Client: The target is a PAS domain-containing protein from Bradyrhizobium.

Target sequence: MPRKRTEEFLAAIVENVPEGILVKDARNLRYLFVNKAAEEMIGMSRSEIMGKTPRELFPIQAAELIEKRDRQLLERKQQLEAIVDTVDNPVRGRRTIAVRRLQIGGPDRESHLFVSMVEDRTGQAEVAAQTGVAA

Starting minibinder: HKLRPLTIEEIGEKFMKILEGLEQDAKDIADDEERLKRMTPEDLQEEINRAARNFARGPKNLMDEVEERMKQ

Predicted structure:
Amino acid sequence: MPRKRTEEFLAAIVENVPEGILVKDARNLRYLFVNKAAEEMIGMSRSEIMGKTPRELFPIQAAELIEKRDRQLLERKQQLEAIVDTVDNPVRGRRTIAVRRLQIGGPDRESHLFVSMVEDRTGQAEVAAQTGVAA
Amino acid sequence: HKLRPLTIEEIGEKFMKILEGLEQDAKDIADDEERLKRMTPEDLQEEINRAARNFARGPKNLMDEVEERMKQ
């Protein structure tokens, strides 16, 4: 039973990571895993997300942006900086998030995964808007 | 000094090492049966939270390394 208990604690640890974690299969783009922080930031339950693609879950504009970011991972452009976005969560209100993306494996490897890590930055607003007002 | 950008394969390998550390933390908790019997639910949650914080640092550090190498 040690292996099954280890899997239970592994799941509990990942569930409690304060950043959102989402994993999807890079071949068919279906979500294989989300943790609790990711559910909270997206405002969807795990059962709604698992096994579905971004096109099945999100408005077309958001899904196309995710696909663009996935292509950038294949070209190594997506790794340079976190991409900042705003989401409206029905429970938590408007949140500012930063998303970093990783690729594991590759198209010629046995497995190929896209990993997204989502950080809530709502209290860390940029000051760049001040220069835009002065213009 | 010049550090070349990491390949997709190298990024994946570094991330897999981070996952191995997470799995080891889970195994360490799971294998200490005497400690588990004595822990309150709060003690166990704190142990889980500590491991979660340690894991979160790994991927963040990796992403910072990738970004730094891409600035060259």
């Amino acid at each position: 039973m040690p292996r099954k208990r280890t899997e239970e604690f592994l799941a509990a640890i990942v569930e409690n990571v304060p950043e959102g974690i989402l994993v999807k299969d890079a071949r068919n783009l279906r979500y294989l895993f989300v943790n609790k922080a990711a559910e909270e930031m997206i405002g969807m339950s795990r059962s709604e997300i698992m096994g579905k693609t971004p096109r099945e879950l999100f408005p077309i504009q958001a899904a196309e942006l995710i696909e663009k970011r996935d292509r950038q991972l294949l070209e190594r452009k997506q790794q340079l900086e976190a991409i900042v976005d705003t989401v409206d969560n029905p429970v938590r209100g408007r949140r500012t998030i930063a998303v970093r993306r990783l690729q594991i494996g590759g198209p010629d490897r046995e497995s190929h995964l896209f990993v997204s890590m989502v950080e809530d930055r709502t209290g860390q607003a940029e000051v760049a808007a001040q220069t835009g007002v002065a213009a | 000094h010049k550090l070349r950008p990491l390949t997709i394969e190298e990024i994946g390998e570094k991330f897999m090492k981070i996952l191995e550390g997470l799995e080891q933390d889970a195994k360490d908790i799971a294998d200490d049966e005497e400690r588990l019997k004595r822990m309150t639910p709060e003690d166990l949650q704190e142990e889980i939270n500590r491991a979660a914080r340690n894991f979160a640092r790994g991927p963040k550090n990796l992403m910072d390394e990738v970004e730094e190498r891409m600035k060259q």

Consultant: All the structures and outcomes here are model predictions, and none is an experimental measurement.

Client: What does p.Leu6Glu/p.Ala51Gln do to the binder?

Consultant: It scores far below the starting design, which remains the baseline. Leu6 sits in a loop with no lasting target contact, while Ala51 in helix 3 rests against the target's Ile13. The variant cannot be placed reliably. A long polar glutamine may suit that hydrophobic spot poorly, but the two substitutions cannot be separated.

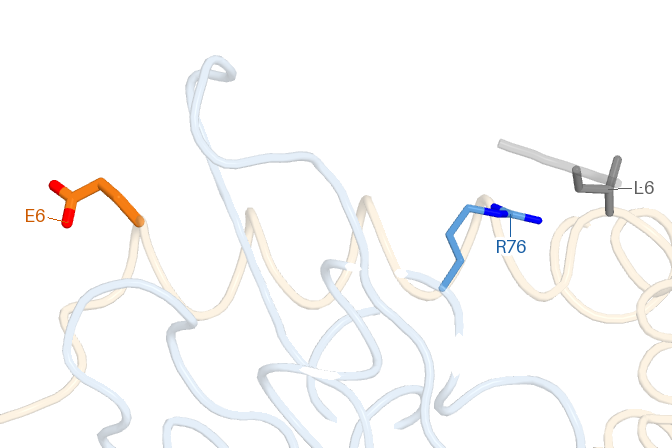
Binder p.Leu6Glu near target Arg76, overlaid on the earlier pose, with the old side chain gray, the new one orange and target residues blue. In every panel, a dashed line is a polar contact in that particular model; some don't hold up in repeat predictions, and the text doesn't count them.

Client: And p.Phe15Trp/p.Phe55Tyr?

Consultant: Predicted affinity is much lower. Phe15 in helix 1 lies against the target's Leu102, Ile104 and Val115, and Phe55 in helix 3 meets its Val17. No dependable pose emerges. Tryptophan's bulk or tyrosine's hydroxyl could be hard to accommodate on these nonpolar surfaces.

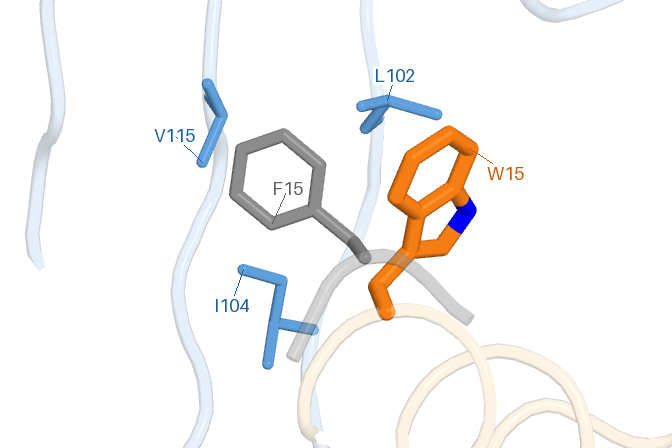
Binder p.Phe15Trp overlaid on the earlier pose, with target Leu102, Ile104 and Val115.

Client: How does p.Thr7Asp fare?

Consultant: The modelled interface improves greatly, and this variant becomes the baseline. Neither residue keeps a target contact from this loop position. Elsewhere, the backbone of binder Leu6 gains a hydrogen bond to target Gln79, binder Glu23 reaches target Leu10, and binder Ile11 replaces Phe15 against target Leu102. Aspartate can cap the start of a helix and might help seat helix 1, but threonine caps well too, so the cause is uncertain.

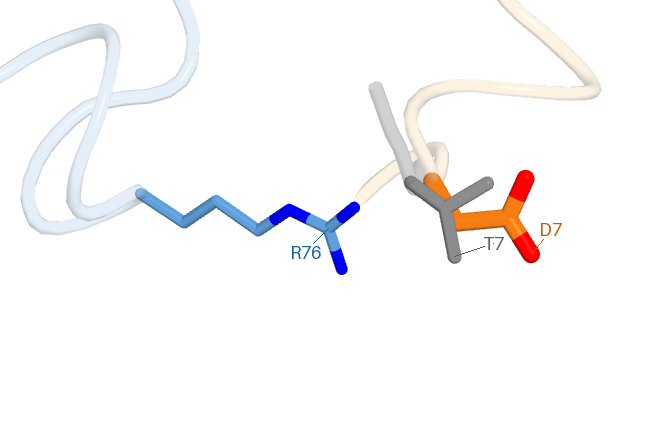
Binder p.Thr7Asp with target Arg76.

Client: What about p.Ile11Arg/p.Lys60Gln?

Consultant: By the model, it is far less likely to bind than the baseline. Ile11 in helix 1 touches the target's Leu102. Lys60 in helix 3 lies along the target's Glu19, Met117 and Glu119, forming a salt bridge with Glu19. The variant has no convincing placement. It puts a charge at a hydrophobic contact and removes one beside acidic residues, and either could be responsible.

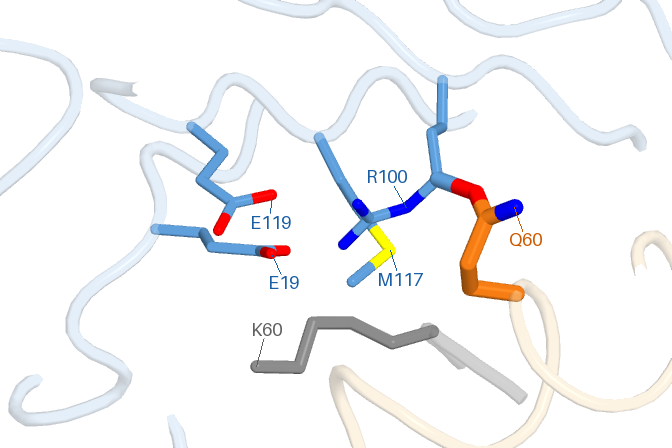
Binder p.Lys60Gln with target Glu19, Arg100, Met117 and Glu119.

Client: What happens with p.Lys60Arg?

Consultant: Predicted affinity is essentially unchanged, so lysine stays. Arginine keeps the salt bridge to target Glu19, though it lacks lysine's packing against Met117 and Glu119. This suggests that positive charge matters more here than the exact shape.

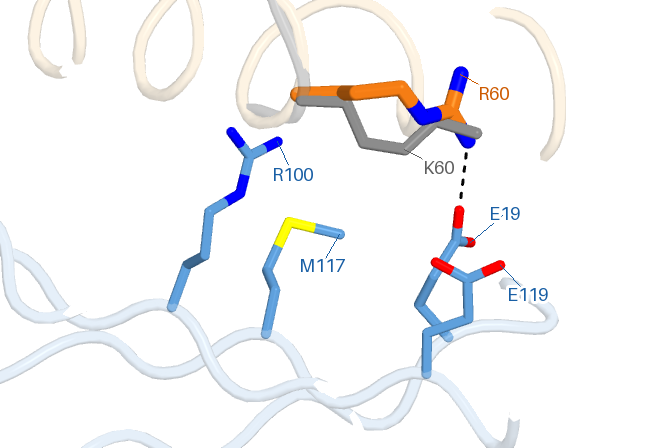
Binder p.Lys60Arg with target Glu19, Arg100, Met117 and Glu119.

Client: And p.Leu44Tyr/p.Met63Trp?

Consultant: The modelled interface deteriorates sharply. Both positions are in helix 3. Tyr44 touches target Phe9, as leucine does. Met63 reaches the target's Leu80, Arg100, Leu102 and Met117, whereas tryptophan keeps only Arg100 and Leu102. Binder Phe15 gains target Leu102 and binder Met16 gains target Ile104, but the Leu6 hydrogen bond goes, along with the contacts of binder Leu22 and Glu23 with target Val14 and Leu10, respectively. A rigid ring at 63 may shift the binder, though Tyr44 could contribute.

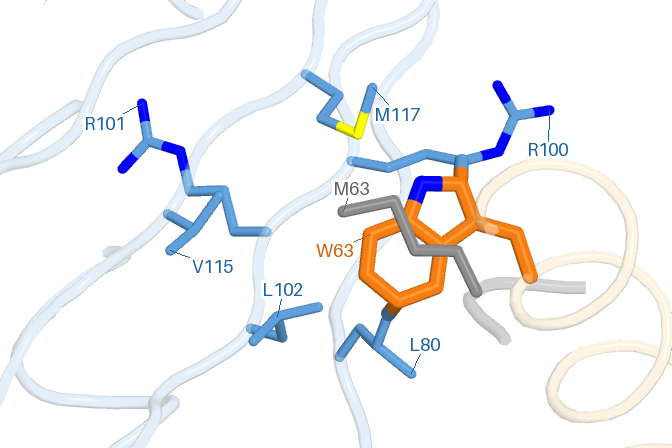
Binder p.Met63Trp with target Leu80, Arg100, Leu102 and Met117.

Client: How does p.Glu9Leu/p.Phe55Val compare?

Consultant: It scores well below the baseline. Glu9 in helix 1 only grazes the target's Arg109, and Phe55 covers its Val17. The model finds no trustworthy arrangement for the variant. Valine may be too short to replace the ring, and leucine gives up a charge complementary to the arginine, so the blame is unresolved.

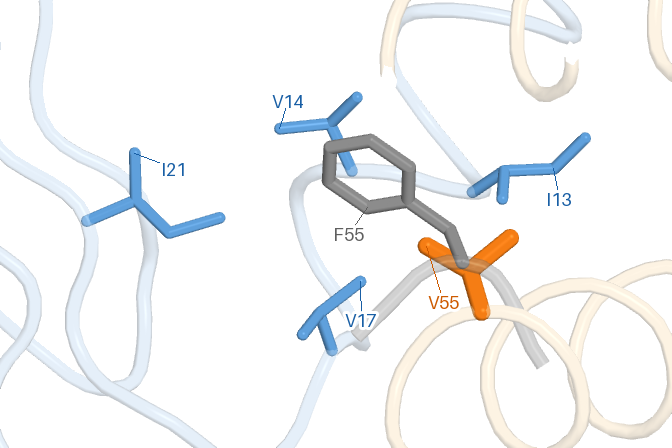
Binder p.Phe55Val with target Ile13, Val14, Val17 and Ile21.

Client: What does p.Ala51Glu give?

Consultant: A much lower predicted affinity. Alanine's contact with target Ile13 gives way to an uncertain pose. Since this substitution stands alone, it suggests that a long, charged side chain fits badly against that isoleucine, in keeping with the earlier glutamine variant.

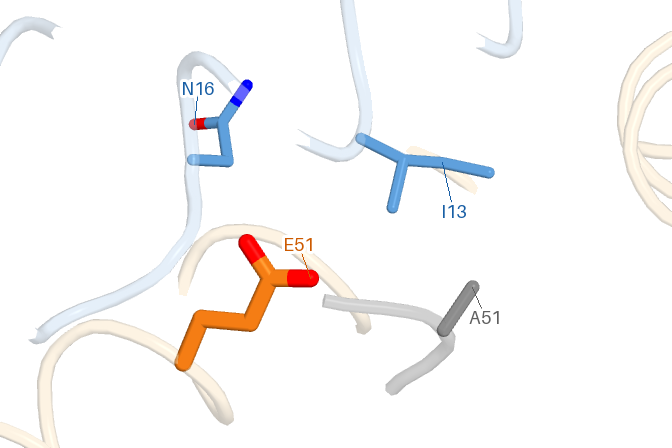
Binder p.Ala51Glu overlaid on the earlier pose, with target Ile13 and Asn16.

Client: And p.Ile48Leu/p.Ala52Gly?

Consultant: The model makes this variant far less likely to bind. In helix 3, Ile48 nestles among the target's Phe9, Ala12, Ile13 and Asn16, and Ala52 meets its Ile13, Asn16 and Val17. No clear pose survives. Leucine branches differently, while glycine removes a methyl group and tends to loosen helices; either might spoil the fit.

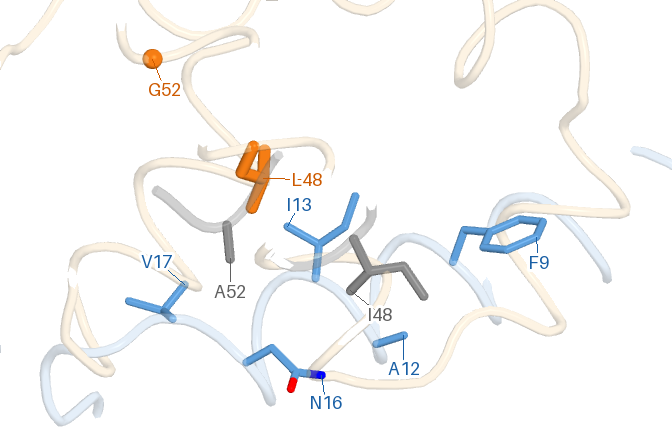
Binder p.Ile48Leu/p.Ala52Gly overlaid on the earlier pose, with target Phe9, Ala12, Ile13, Asn16 and Val17.

Client: What about p.Ile48Thr?

Consultant: It falls far below the baseline in score, with no reliable placement. Threonine branches like isoleucine but is smaller and carries a hydroxyl. The patch around target Phe9 and Ile13 probably needs fuller hydrophobic cover.

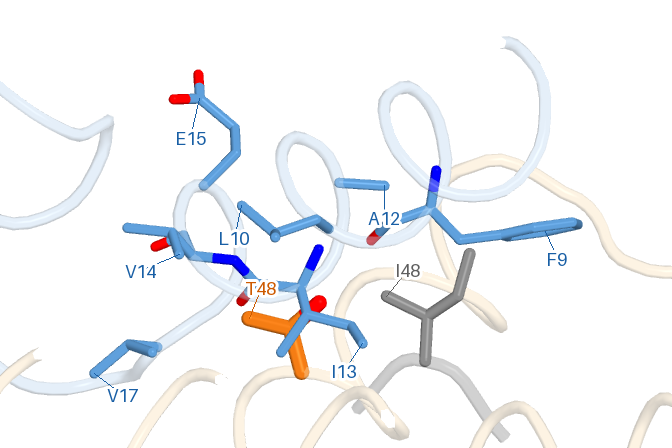
Binder p.Ile48Thr overlaid on the earlier pose, with target Phe9, Ala12 and Ile13.

Client: How does p.Met63Tyr do?

Consultant: The modelled interface deteriorates badly. Tyrosine keeps the target's Leu80 and Arg100 but loses Leu102 and Met117. The same contacts of binder Leu6, Leu22 and Glu23 disappear as in the tryptophan variant. Both rings miss Met117, which suggests that flexible methionine follows this strand surface better than an aromatic does.

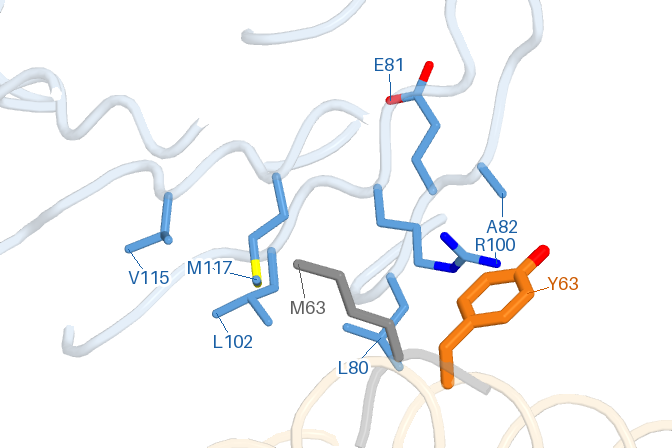
Binder p.Met63Tyr with target Leu80, Arg100, Leu102 and Met117.

Client: And p.Leu6Thr/p.Ala26Val?

Consultant: Predicted affinity is far lower. Thr6 of the binder lacks the backbone hydrogen bond to target Gln79. In helix 1, Val26 keeps alanine's contacts with target Phe9 and Leu10 and adds the target's own Thr6. However, binder Ile11, Leu22 and Glu23 lose target Leu102, Val14 and Leu10, respectively. Valine may prop the helix away, although the loop substitution could also matter.

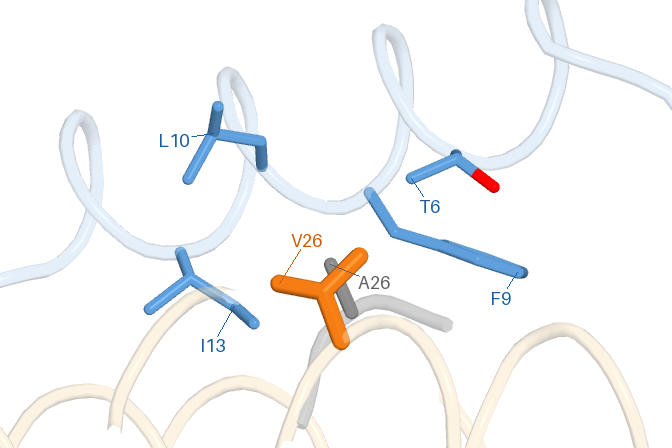
Binder p.Ala26Val with target Thr6, Phe9, Leu10 and Ile13.

Client: What comes of p.Asp43Glu/p.Val66Thr?

Consultant: This variant is much less likely to bind, by the model. Both sit in helix 3, where Asp43 has no regular target partner and Val66 touches the target's Gln79, Leu80 and Leu102. The pose becomes indeterminate. A hydroxyl facing those leucines is the more plausible cause, but it is not tested alone.

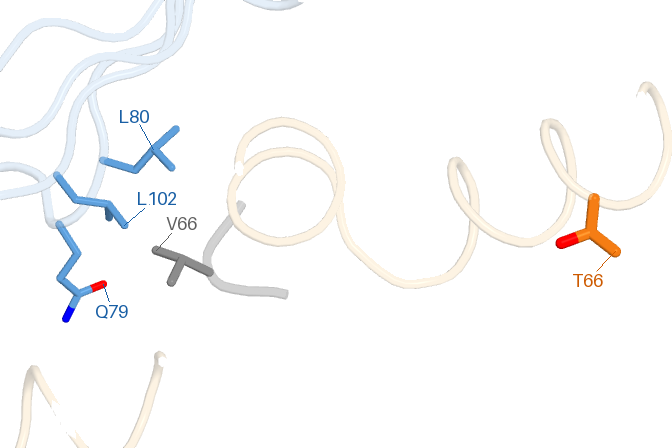
Binder p.Val66Thr overlaid on the earlier pose, with target Gln79, Leu80 and Leu102.

Client: And p.Ile8Asn/p.Ile48Tyr?

Consultant: It scores far below the baseline, and the model cannot settle on a pose. Ile8 in helix 1 leans on target Arg76, and asparagine offers less nonpolar surface there. Tyrosine may crowd the space by target Ile13. Every variant at 48 is consistent with a site shaped for isoleucine, though only threonine is tested by itself.

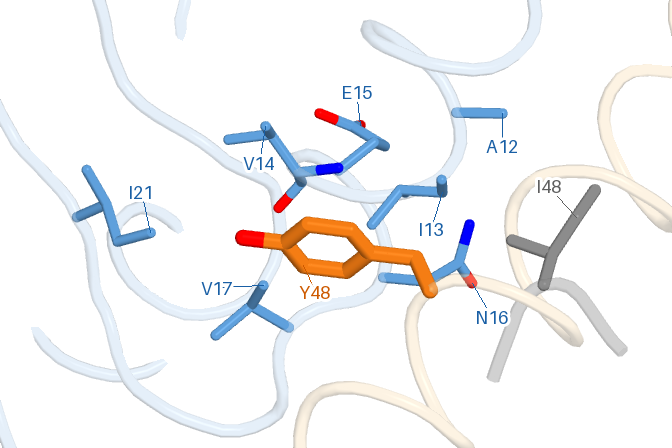
Binder p.Ile48Tyr overlaid on the earlier pose, with target Ala12, Ile13, Asn16 and Val17.

Client: What does p.Ala51Gly do?

Consultant: Predicted affinity drops steeply, leaving no credible pose. Glycine removes the methyl group touching target Ile13 and makes the backbone more flexible. Taken with glutamate and glutamine, this points to a need for a small, nonpolar, helix-favoring residue.

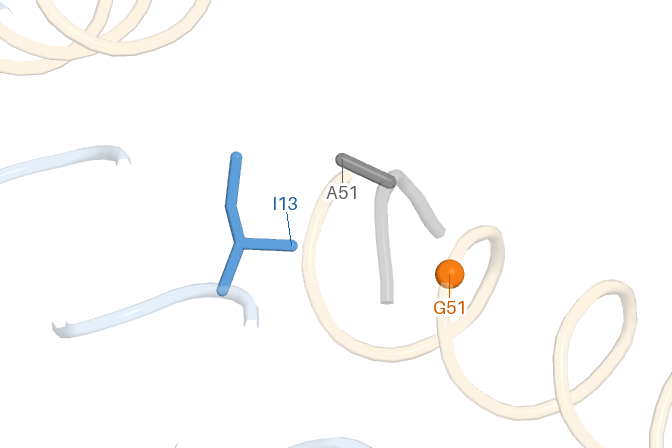
Binder p.Ala51Gly overlaid on the earlier pose, with target Ile13.

Client: How about p.Ile29Asp?

Consultant: The modelled interface deteriorates severely. Ile29 in helix 1 lies against the target's Phe9, and with aspartate the placement is unresolved. Burying a carboxylate beside that ring would probably cost hydration with little in return.

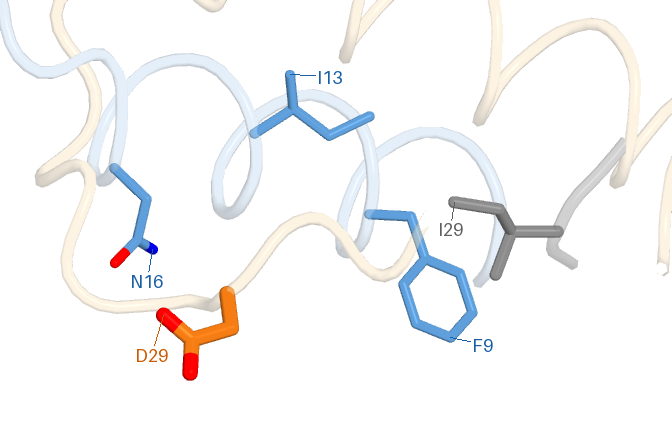
Binder p.Ile29Asp overlaid on the earlier pose, with target Phe9, Ile13 and Asn16.

Client: And p.Ala26Phe?

Consultant: By the model, binding is far less likely. Alanine fits against target Phe9 and Leu10, while phenylalanine yields no dependable pose. Together with the valine variant, this suggests that the helices approach too closely here for extra bulk, even when it is hydrophobic.

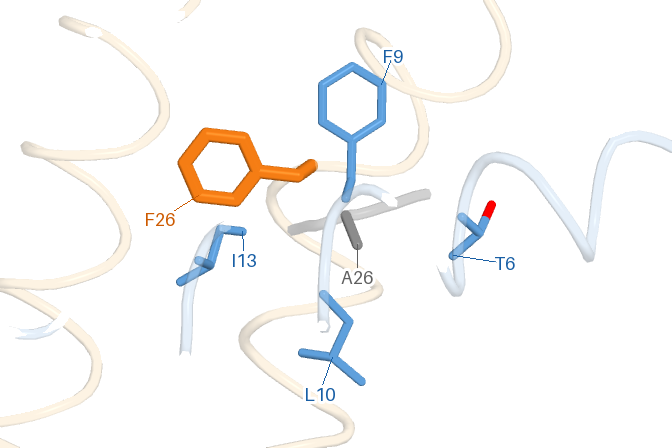
Binder p.Ala26Phe with target Thr6, Phe9, Leu10 and Ile13.

Client: What about p.Asp32Asn?

Consultant: It scores about level with the baseline and is not carried forward. Neither side chain engages the target from this loop, so the charge seems dispensable. Binder Val66 loses its contact with target Leu102 at no evident cost.

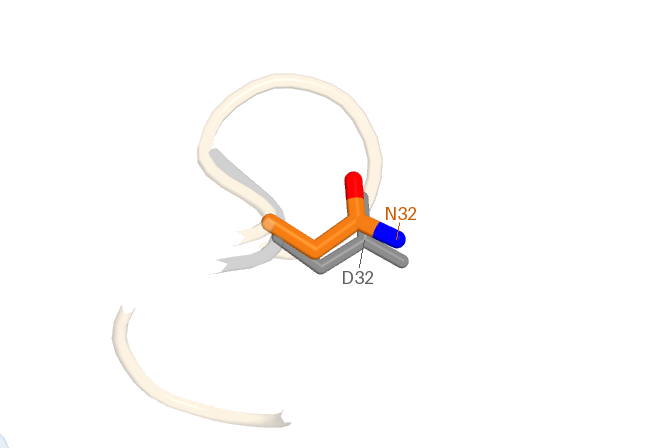
Binder p.Asp32Asn, with no target residue near enough to draw.

Client: How does p.Ile18Val/p.Pro59Leu fare?

Consultant: Predicted affinity is higher, and the variant becomes the baseline. Position 18 in helix 1 makes no persistent target contact with either residue. Leu59 touches target Met117, as proline does. Binder Phe55 gains target Val14, while binder Glu23 loses target Leu10. Replacing proline restores a backbone hydrogen-bond donor within helix 3 and may steady it, but neither substitution can take the credit alone.

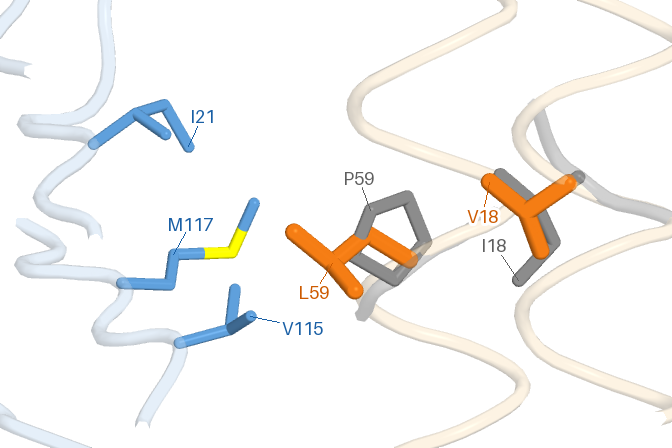
Binder p.Ile18Val/p.Pro59Leu with target Ile21, Val115 and Met117.

Client: Which design is best overall?

Consultant: The one carrying p.Thr7Asp/p.Ile18Val/p.Pro59Leu. It scores far above the starting design, and its interface is predicted with confidence.

Final sequence: HKLRPLDIEEIGEKFMKVLEGLEQDAKDIADDEERLKRMTPEDLQEEINRAARNFARGLKNLMDEVEERMKQ

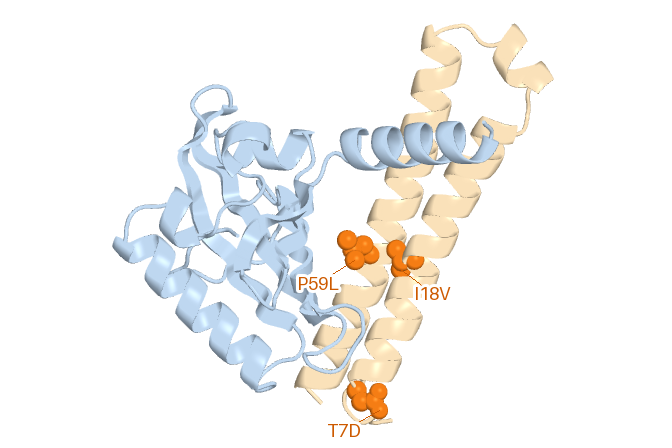
The whole final complex, with the target pale blue, the binder pale orange and side chains differing from the start as orange spheres.

Client: What does this target want from a binder?

Consultant: The predictions favor closely fitted hydrophobic cover on two surfaces. The target helix bearing Phe9, Leu10 and Ile13, with nearby Val17, takes the binder's Leu22, Ile29, Ile48 and Phe55, alongside alanines at 26, 51 and 52 where the fit looks tight. The target strands bearing Leu80, Leu102, Ile104, Val115 and Met117 take the binder's Ile11, Phe15, Leu59, Val66 and flexible Met63.

Around these, the modelled interface pairs opposite charges: lysine or arginine at binder position 60 with target Glu19, binder Asp64 and Glu67 with target Arg100, and binder Glu33 and Glu9 with target Arg5 and Arg109, respectively. Aspartate at binder position 7 is favored despite making no direct contact, as is Val18 together with Leu59.

The clearest things to avoid in the binder, by these predictions, are polar or charged replacements at 29, 48 and 51, glycine at 51, and aromatic rings at 26 and 63.